Engineer: The binder is a nanobody, and it covers a face of the MmcQ-like protein where acidic helices flank a greasy patch, with proline-bearing loops at the edges. These are the two chains, each numbered sequentially from its first residue.
Target, MmcQ-like protein: MPDAEDVRRIALSLPDTTEKVAWSMPTFRVAGKMFATLPEDETSIAVRCPKEERDELALAEPEKFWIAGHEAQFAWVRVRLAALEDEGELRDILADSWRQAAPPRLLEAHPRLGLPPEEARSGRSPRP
Starting nanobody: QVQLVESGGGLAKPGGSLRLSCVATGTSISVYTAGWYRQAPGKDRELVAEITSDGSTKYADSVKGRFTISRDDAKNAVYLQMSDLKSEDTAVYYCNINYIRKRWRGGKTLDYWGQGTRVTVSS

Structure prediction before any mutation:
């Protein structure tokens, strides 16, 4: 089960990422732009996620994803750490958020960071 | 936790009708593809009917024109209206919902099944 120490370690491993305390909580920023927060109780994170996809995630997996009331107007989703399957899922979430905030120069330098392996290659779903 | 509870099964005569219901808790089915599957004794489980989140439907050839799948997202429910029942429709019927997460590699298929409701068609 990923915890707050895993969040900090993984976030800070991403290129040009720094930690800055804001609103009495750690925030993680790439080139100054925030892509993740770690609220004080350390049970969740907030990350960037387009509104339509965020809304769908919260409906499909409410035990894992939700929308904080004050964040509803912004493209952010809350993620419950205890509901994550492993550190790999946490890494994918943080790297994807990093990619949404990173400037073009970093995206060009790290063209696959924050993308799924060979985008869309897993087009078939498992069936019962 | 997600749970699916089927109801509406029972005994019917050939030519009769039954309406199966499946109510979900622990998630909103609005973003899921929902379906009914059946398994007769000694046979593999097979798709009966499927309805996507946007309302598109798909039916097994053996039930086309006789069965209708529908959904009511406000009630978090999916239904199978069975008409012109035949003895070969005798099976345990299972409700399924599934969702493929588009984002993040943890995005395997979310796939949930009910416990089943028995339908017996006999003269």
């Amino acid at each position: 089960m990923p915890d707050a120490e895993d969040v900090r370690r993984i976030a800070l491993s991403l290129p040009d990422t720094t930690e800055k305390v804001a609103w009495s909580m750690p925030t993680f920023r790439v080139a100054g732009k925030m892509f993740a927060t770690l609220p004080e109780d350390e049970t969740s994170i907030a990350v960037r996620c387009p509104k339509e996809e965020r809304d769908e995630l919260a409906l499909a997996e409410p035990e894992k994803f939700w929308i904080a009331g004050h964040e509803a107007q912004f493209a952010w989703v809350r993620v419950r750490l205890a509901a994550l399957e492993d550190e790999g899922e946490l890494r994918d979430i943080l790297a994807d958020s990093w990619r949404q905030a990173a400037p073009p120069r970093l995206l060009e330098a790290h063209p696959r960071l924050g993308l799924p392996p060979e985008e869309a290659r897993s087009g078939r779903s498992p069936r019962p | 936790q997600v749970q699916l509870v089927e109801s509406g099964g029972g005994l019917a005569k050939p030519g009769g009708s039954l309406r199966l219901s499946c109510v979900a808790t622990g998630t909103s089915i609005s973003v899921y593809t929902a379906g009914w599957y059946r398994q007769a004794p000694g046979k593999d489980r097979e798709l009966v009917a499927e309805i996507t989140s946007d309302g598109s439907t798909k039916y097994a050839d053996s039930v086309k024109g006789r069965f209708t799948i529908s959904r009511d997202d406000a009630k978090n429910a999916v239904y199978l209206q069975m008409s012109d029942l035949k003895s070969e429709d005798t099976a345990v019927y299972y409700c399924n919902i599934n969702y493929i997460r588009k984002r993040w590699r943890g995005g395997k298929t979310l796939d949930y099944w009910g416990q089943g409701t028995r339908v017996t068609v006999s003269s």
What does the starting design do there?

Analyst: First, a caution: the structures are computed, and so is every verdict on whether a change helps or hurts; nothing here is measured. In the model, CDR1 lies along the target's L59 and A60, near P62 and E63. CDR3 does most of the rest: R103 forms salt bridges with target E53 and D96, while W104 sits among target L57, F65, D92, I93 and D96.

Engineer: Round one combines T27→N and S28→V in CDR1 with R105→Y in CDR3. T27 hydrogen-bonds to the backbone of target L59 and A60, S28 shares a backbone-backbone hydrogen bond with L59 and packs there, and R105 rests on P116. What happens?

Analyst: It ranks about the same, so the starting design remains the best design so far. N27 now packs on target P62, but V28 touches L59 only lightly, Y105 makes slight contact with E89 and D92, and the binder's Q1 loses its backbone hydrogen bond to E63. The contacts thin out, so they don't explain the even ranking.

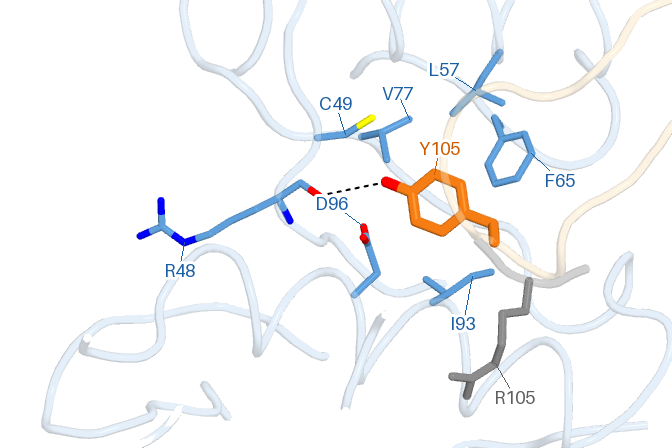
Close-up of R105→Y, old side chain gray and new one orange, with the old binder laid onto the new pose and target residues including L57, F65, I93 and D96 in blue. The close-ups each come from a single predicted structure, whose polar contacts are dashed; some don't hold up in repeat predictions, and the text doesn't count them.

Engineer: Next, from the same start, V31→L in CDR1 and T109→S in CDR3. V31 packs on target E56, L59 and A60; T109 has no steady contact. Does a longer greasy side chain help?

Analyst: This pair ranks worse and is dropped. L31 keeps E56 and L59 but loses A60, S28 loses its backbone hydrogen bond with L59, and the whole pose shifts. S109 touches nothing steadily either. Leucine's extra bulk may be hard to fit here, though the two changes were not separated.

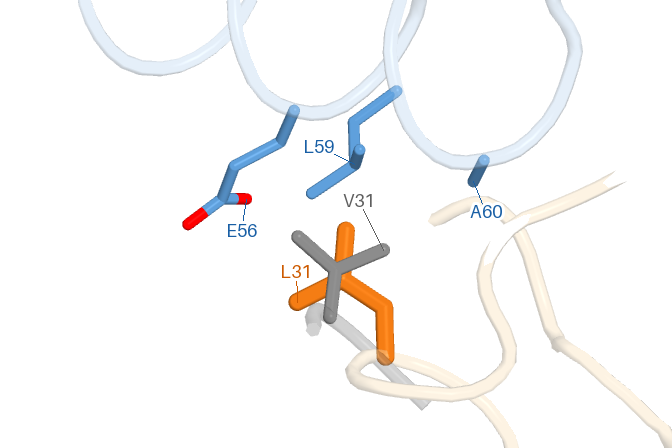
Close-up of V31→L, with target residues E56, L59 and A60.

Engineer: Now Y32→N in CDR1, with K102→L and K108→S in CDR3, again on the starting design. Y32 packs on target A60 and hydrogen-bonds to its backbone, K102 grazes E56, and K108 forms a salt bridge with E85.

Analyst: No real difference: it ranks about the same, and the start stays the reference. Yet none of the three new residues holds a steady target contact, and T27 loses its hydrogen bond to the backbone of L59. The likely reading is that, in this combination, those contacts matter less than they appear to.

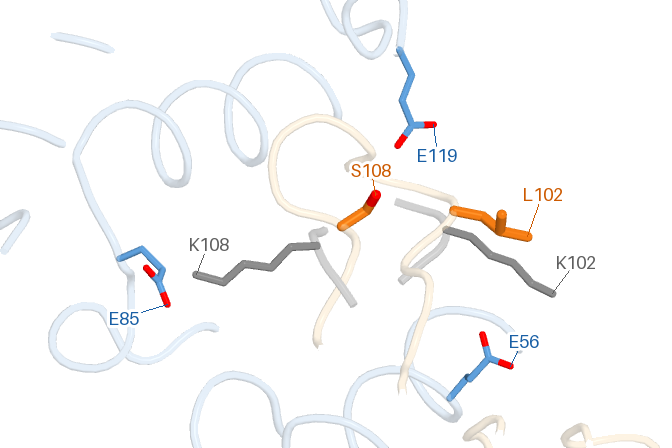
Close-up of K102→L and K108→S, with target residues E56, E85 and E119.

Engineer: V31→D and Y99→L go in together, on the starting design. V31 has the contacts already described, and Y99 in CDR3 hydrogen-bonds to target E56 and packs on A60.

Analyst: The pair ranks far worse, and it is not kept. The model no longer settles on a dependable placement, so there are no new contacts to trust. An acid near target E56 would plausibly be repelled, and leucine cannot make tyrosine's hydrogen bond, but the two effects can't be told apart.

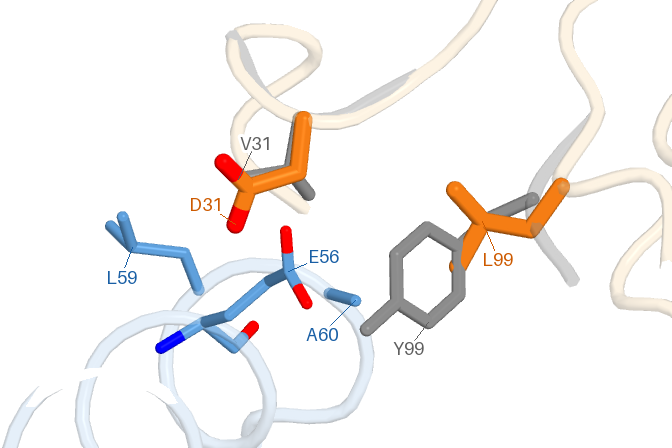
Close-up of V31→D and Y99→L, the variant laid onto the earlier design's pose, with target residues E56, L59 and A60.

Engineer: What about V31→I with R103→L, from the same start? R103 packs on target P50 and D96 and bridges to E53 and D96.

Analyst: Far worse again, so the start is still the best design so far. Here too the predicted placement is unreliable. Isoleucine is a mild swap for valine; the loss of a positive charge facing two acids looks the likelier cause, though that remains an inference.

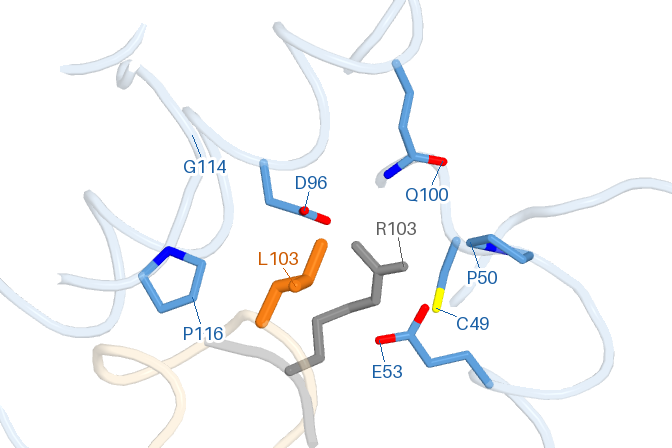
Close-up of R103→L, with target residues including P50, E53, D96 and P116.

Engineer: Then V31→R with R103→L, still on the starting design. Could a positive charge in CDR1 make up for the one removed from CDR3?

Analyst: Apparently not: this ranks far worse and is set aside, with no trustworthy pose to read contacts from. R31 replaces a greasy side chain with a long charged one, while R103→L again removes the charge that faces E53 and D96. Either could contribute.

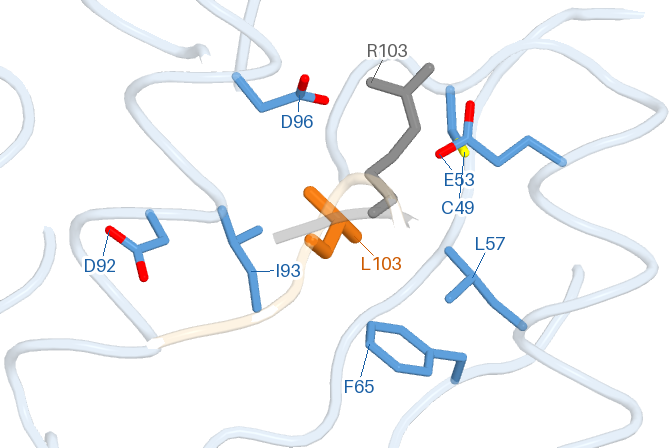
Close-up of R103→L in the variant that also carries V31→R, with target residues including E53, L57, F65 and D96.

Engineer: Y32→R comes alone, on the starting design. Y32 packs on target A60 and hydrogen-bonds to its backbone.

Analyst: It ranks worse and isn't adopted. R32 keeps the hydrogen bond but loses the packing. The pose shifts, and R105 gains salt bridges with target E85 and D86 and packs on E89. Those added charge pairs don't rescue the ranking. Lost aromatic packing is a tempting reason, but Y32→N lost it too, in company, without a drop, so the contacts leave this unsettled.

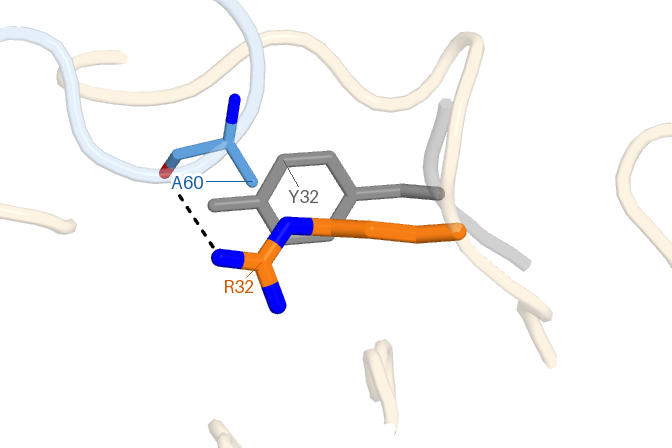
Close-up of Y32→R, with target residue A60.

Engineer: Another single change on the start: R103→E, swapping the positive charge facing target E53 and D96 for a negative one.

Analyst: Worse, and the start carries on. E103 packs on target E53 but sets like charge against it, the pose shifts, and W104 loses its hydrogen bond to D96. Charge repulsion is the likely reason, and with only one change made, the drop belongs to this swap.

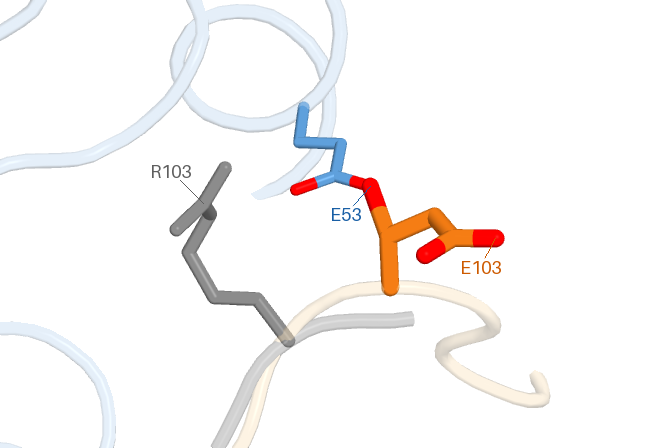
Close-up of R103→E, with the old binder laid onto the new pose and target residue E53.

Engineer: L110→Y, also alone on the starting design. L110, late in CDR3, packs on target E61. Would a hydroxyl help?

Analyst: The variant ranks worse, so it goes no further. Y110 still packs on E61 and adds a hydrogen bond to it, while R105 gains a salt bridge with D86 and packs on E89. On paper that is more contact, not less. The pose shifts, and the listed contacts don't explain the fall.

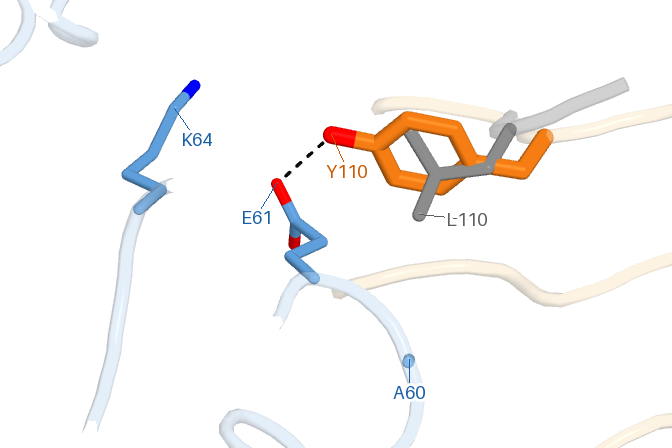
Close-up of L110→Y, with target residues A60, E61 and K64.

Engineer: Y99→H and L110→R, together on the start. Y99 hydrogen-bonds to target E56 and packs on A60; L110 packs on E61.

Analyst: This ranks worse, leaving the starting design in place. R110 gains a salt bridge with target E63 and a hydrogen bond to the backbone of A60, and R105 pairs with D86. But H99 keeps only the A60 packing, and T27 and Q1 lose their hydrogen bonds. The new charge pairs probably don't repay those losses.

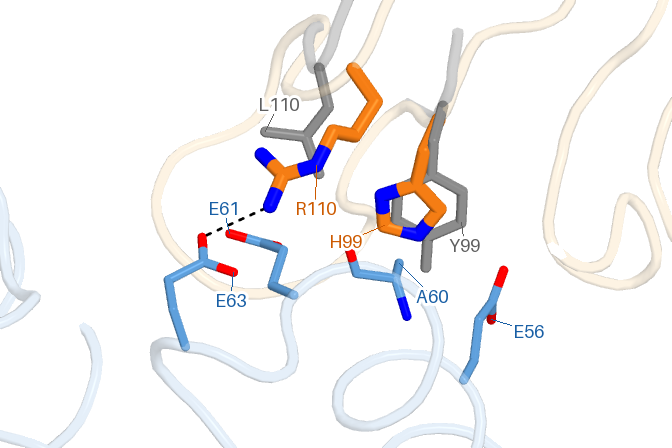
Close-up of Y99→H and L110→R, with target residues E56, A60, E61 and E63.

Engineer: G26→N in CDR1 and R101→S in CDR3, on the same start. G26 grazes target P62. R101 packs on L57 and bridges to E61 and E89, though it sits near the like-charged K64.

Analyst: Worse once more, and not carried forward. S101 only brushes L57, N26 lightly meets P62 and E63, T27 loses its hydrogen bond to the backbone of L59, and the pose shifts. Losing a charge that pairs with two acids may be the cost, but G26→N clouds the verdict.

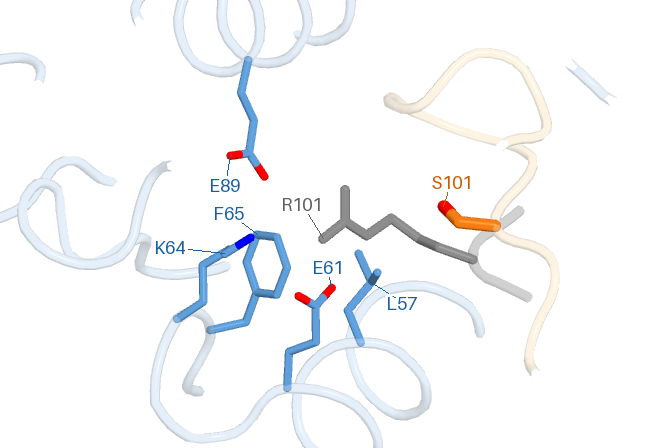
Close-up of R101→S, with target residues L57, E61, K64, F65 and E89.

Engineer: S28→G and S30→N in CDR1, with R105→G in CDR3, from the starting design. S28 bonds to and packs on target L59, S30 grazes it, and R105 packs on P116.

Analyst: The trio ranks worse, so the start remains the best design so far. G28 and G105 hold no steady contact, N30 still only grazes L59, and W104 picks up V77. Glycine has no side chain to offer, which may be why, but the blame can't be divided.

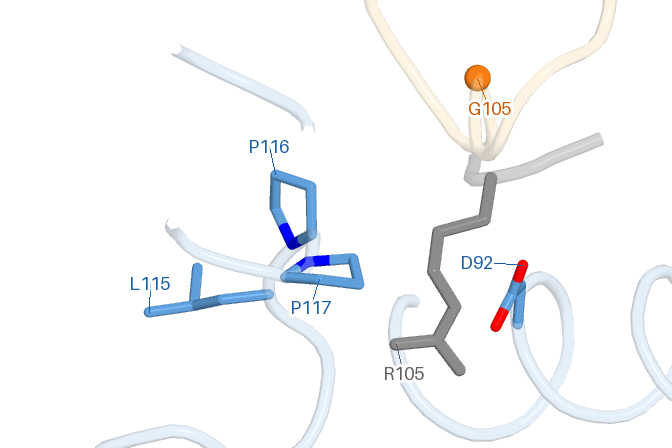
Close-up of R105→G, with target residues D92, L115, P116 and P117.

Engineer: G106→L, alone, on the starting design. G106 sits mid-CDR3 and barely reaches target D92.

Analyst: This one ranks better and becomes the best design so far. L106 packs on target P116, W104 adds V77, and R105 forms salt bridges with E85 and D86 as the pose shifts. The gain belongs to this single change, probably because a greasy side chain now stands where there was none.

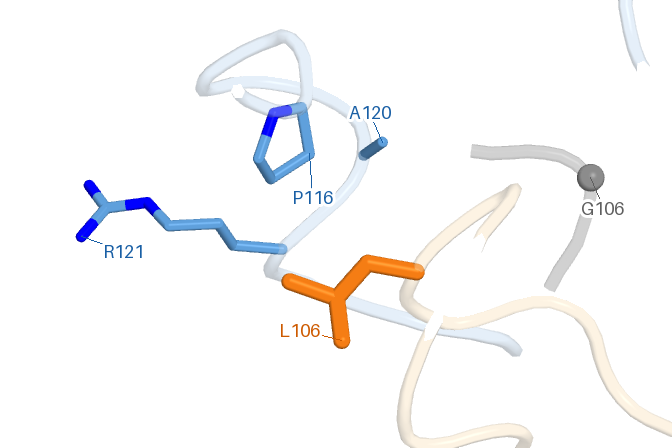
Close-up of G106→L, with the old binder laid onto the new pose and target residues P116, A120 and R121.

Engineer: On top of G106→L, the next round tries T27→W in CDR1 and S56→R in CDR2. T27 hydrogen-bonds to the backbone of target L59 and A60; S56 touches nothing steadily.

Analyst: It ranks better and is carried forward. W27 packs on target P62 and E63 and keeps a hydrogen bond to the backbone of A60, while S28 loses its packing on L59. R56 still makes no steady contact. Tryptophan's broad aromatic surface suits a proline, so W27 is the likelier source, though the pair wasn't split.

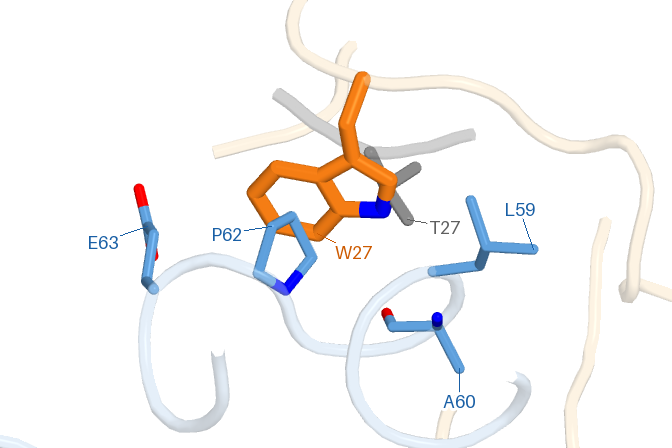
Close-up of T27→W, with target residues L59, A60, P62 and E63.

Engineer: Building on that, N98→M, R101→G and R105→S, all in CDR3. N98 has no steady contact. R101 bridges to target E61 and E89, near K64, and packs on F65; R105 bridges to E85, D86 and D92 and packs on E89. That removes two arginines from an acidic face.

Analyst: Even so, it ranks better and is the new best. S105 packs on target D92, I93 and D96 and hydrogen-bonds to D96. M98 grazes R127, G101 touches nothing steadily, R103 adds C49, and W104 gains D92 and G114 while losing V47 and C49. Smaller side chains may let the loop sit closer, but no single change can take the credit.

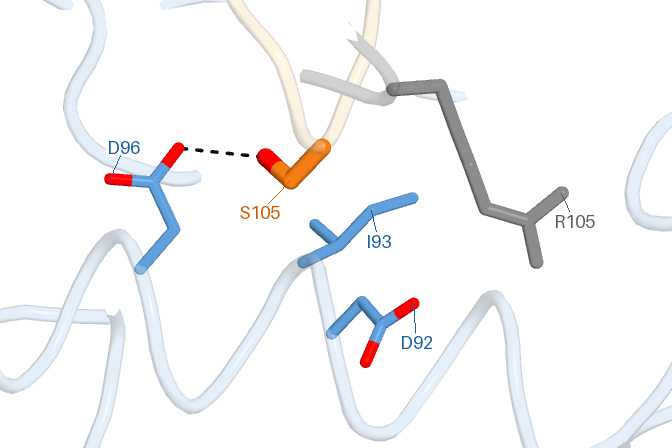
Close-up of R105→S, with the old binder laid onto the new pose and target residues D92, I93 and D96.

Engineer: Which design is best overall, then?

Analyst: The one from that round, carrying G106→L, T27→W, S56→R, N98→M, R101→G and R105→S. It ranks far better than the start, and its predicted interface is confident.
Best design: QVQLVESGGGLAKPGGSLRLSCVATGWSISVYTAGWYRQAPGKDRELVAEITSDGRTKYADSVKGRFTISRDDAKNAVYLQMSDLKSEDTAVYYCNIMYIGKRWSLGKTLDYWGQGTRVTVSS

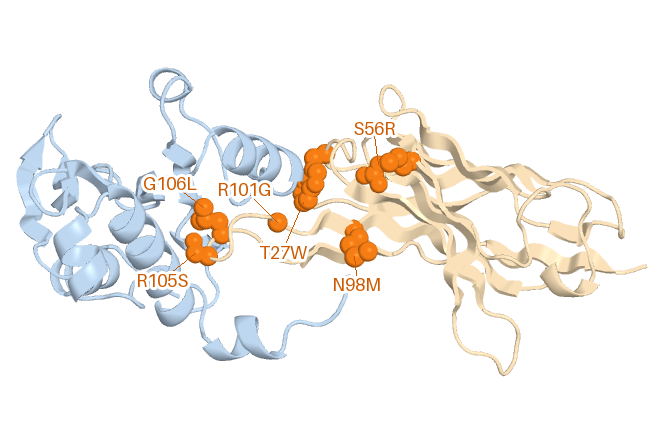
The whole final complex, target pale blue and binder pale orange, with the side chains that differ from the start as orange spheres.

Engineer: So what does this target want from a binder?

Analyst: The predictions favor a positive charge at position 103, between target E53 and D96: reversing it alone ranks worse, and both variants with leucine there rank far worse. They favor a greasy side chain at 106, where L106 finally packs on target C49, L57, F65 and I93, beside W104 on the proline loop. At 27, a large aromatic that also hydrogen-bonds looks best, with S56→R as a caveat.

Keep V31 and Y99, since every variant changing either ranks worse or far worse, though always alongside other changes. Keep L110 too; tyrosine alone ranks worse there. Y32 is less clear: arginine hurts, while asparagine passes in a combination.

Avoid acids facing the target's acidic helices, but don't simply pile on arginines. At 105, small, polar serine appears in the best design, while added salt bridges from R105 accompany both better and worse rankings. At 101, losing arginine goes with a worse result in one setting and a better one in another, so its value seems to depend on the rest of the loop.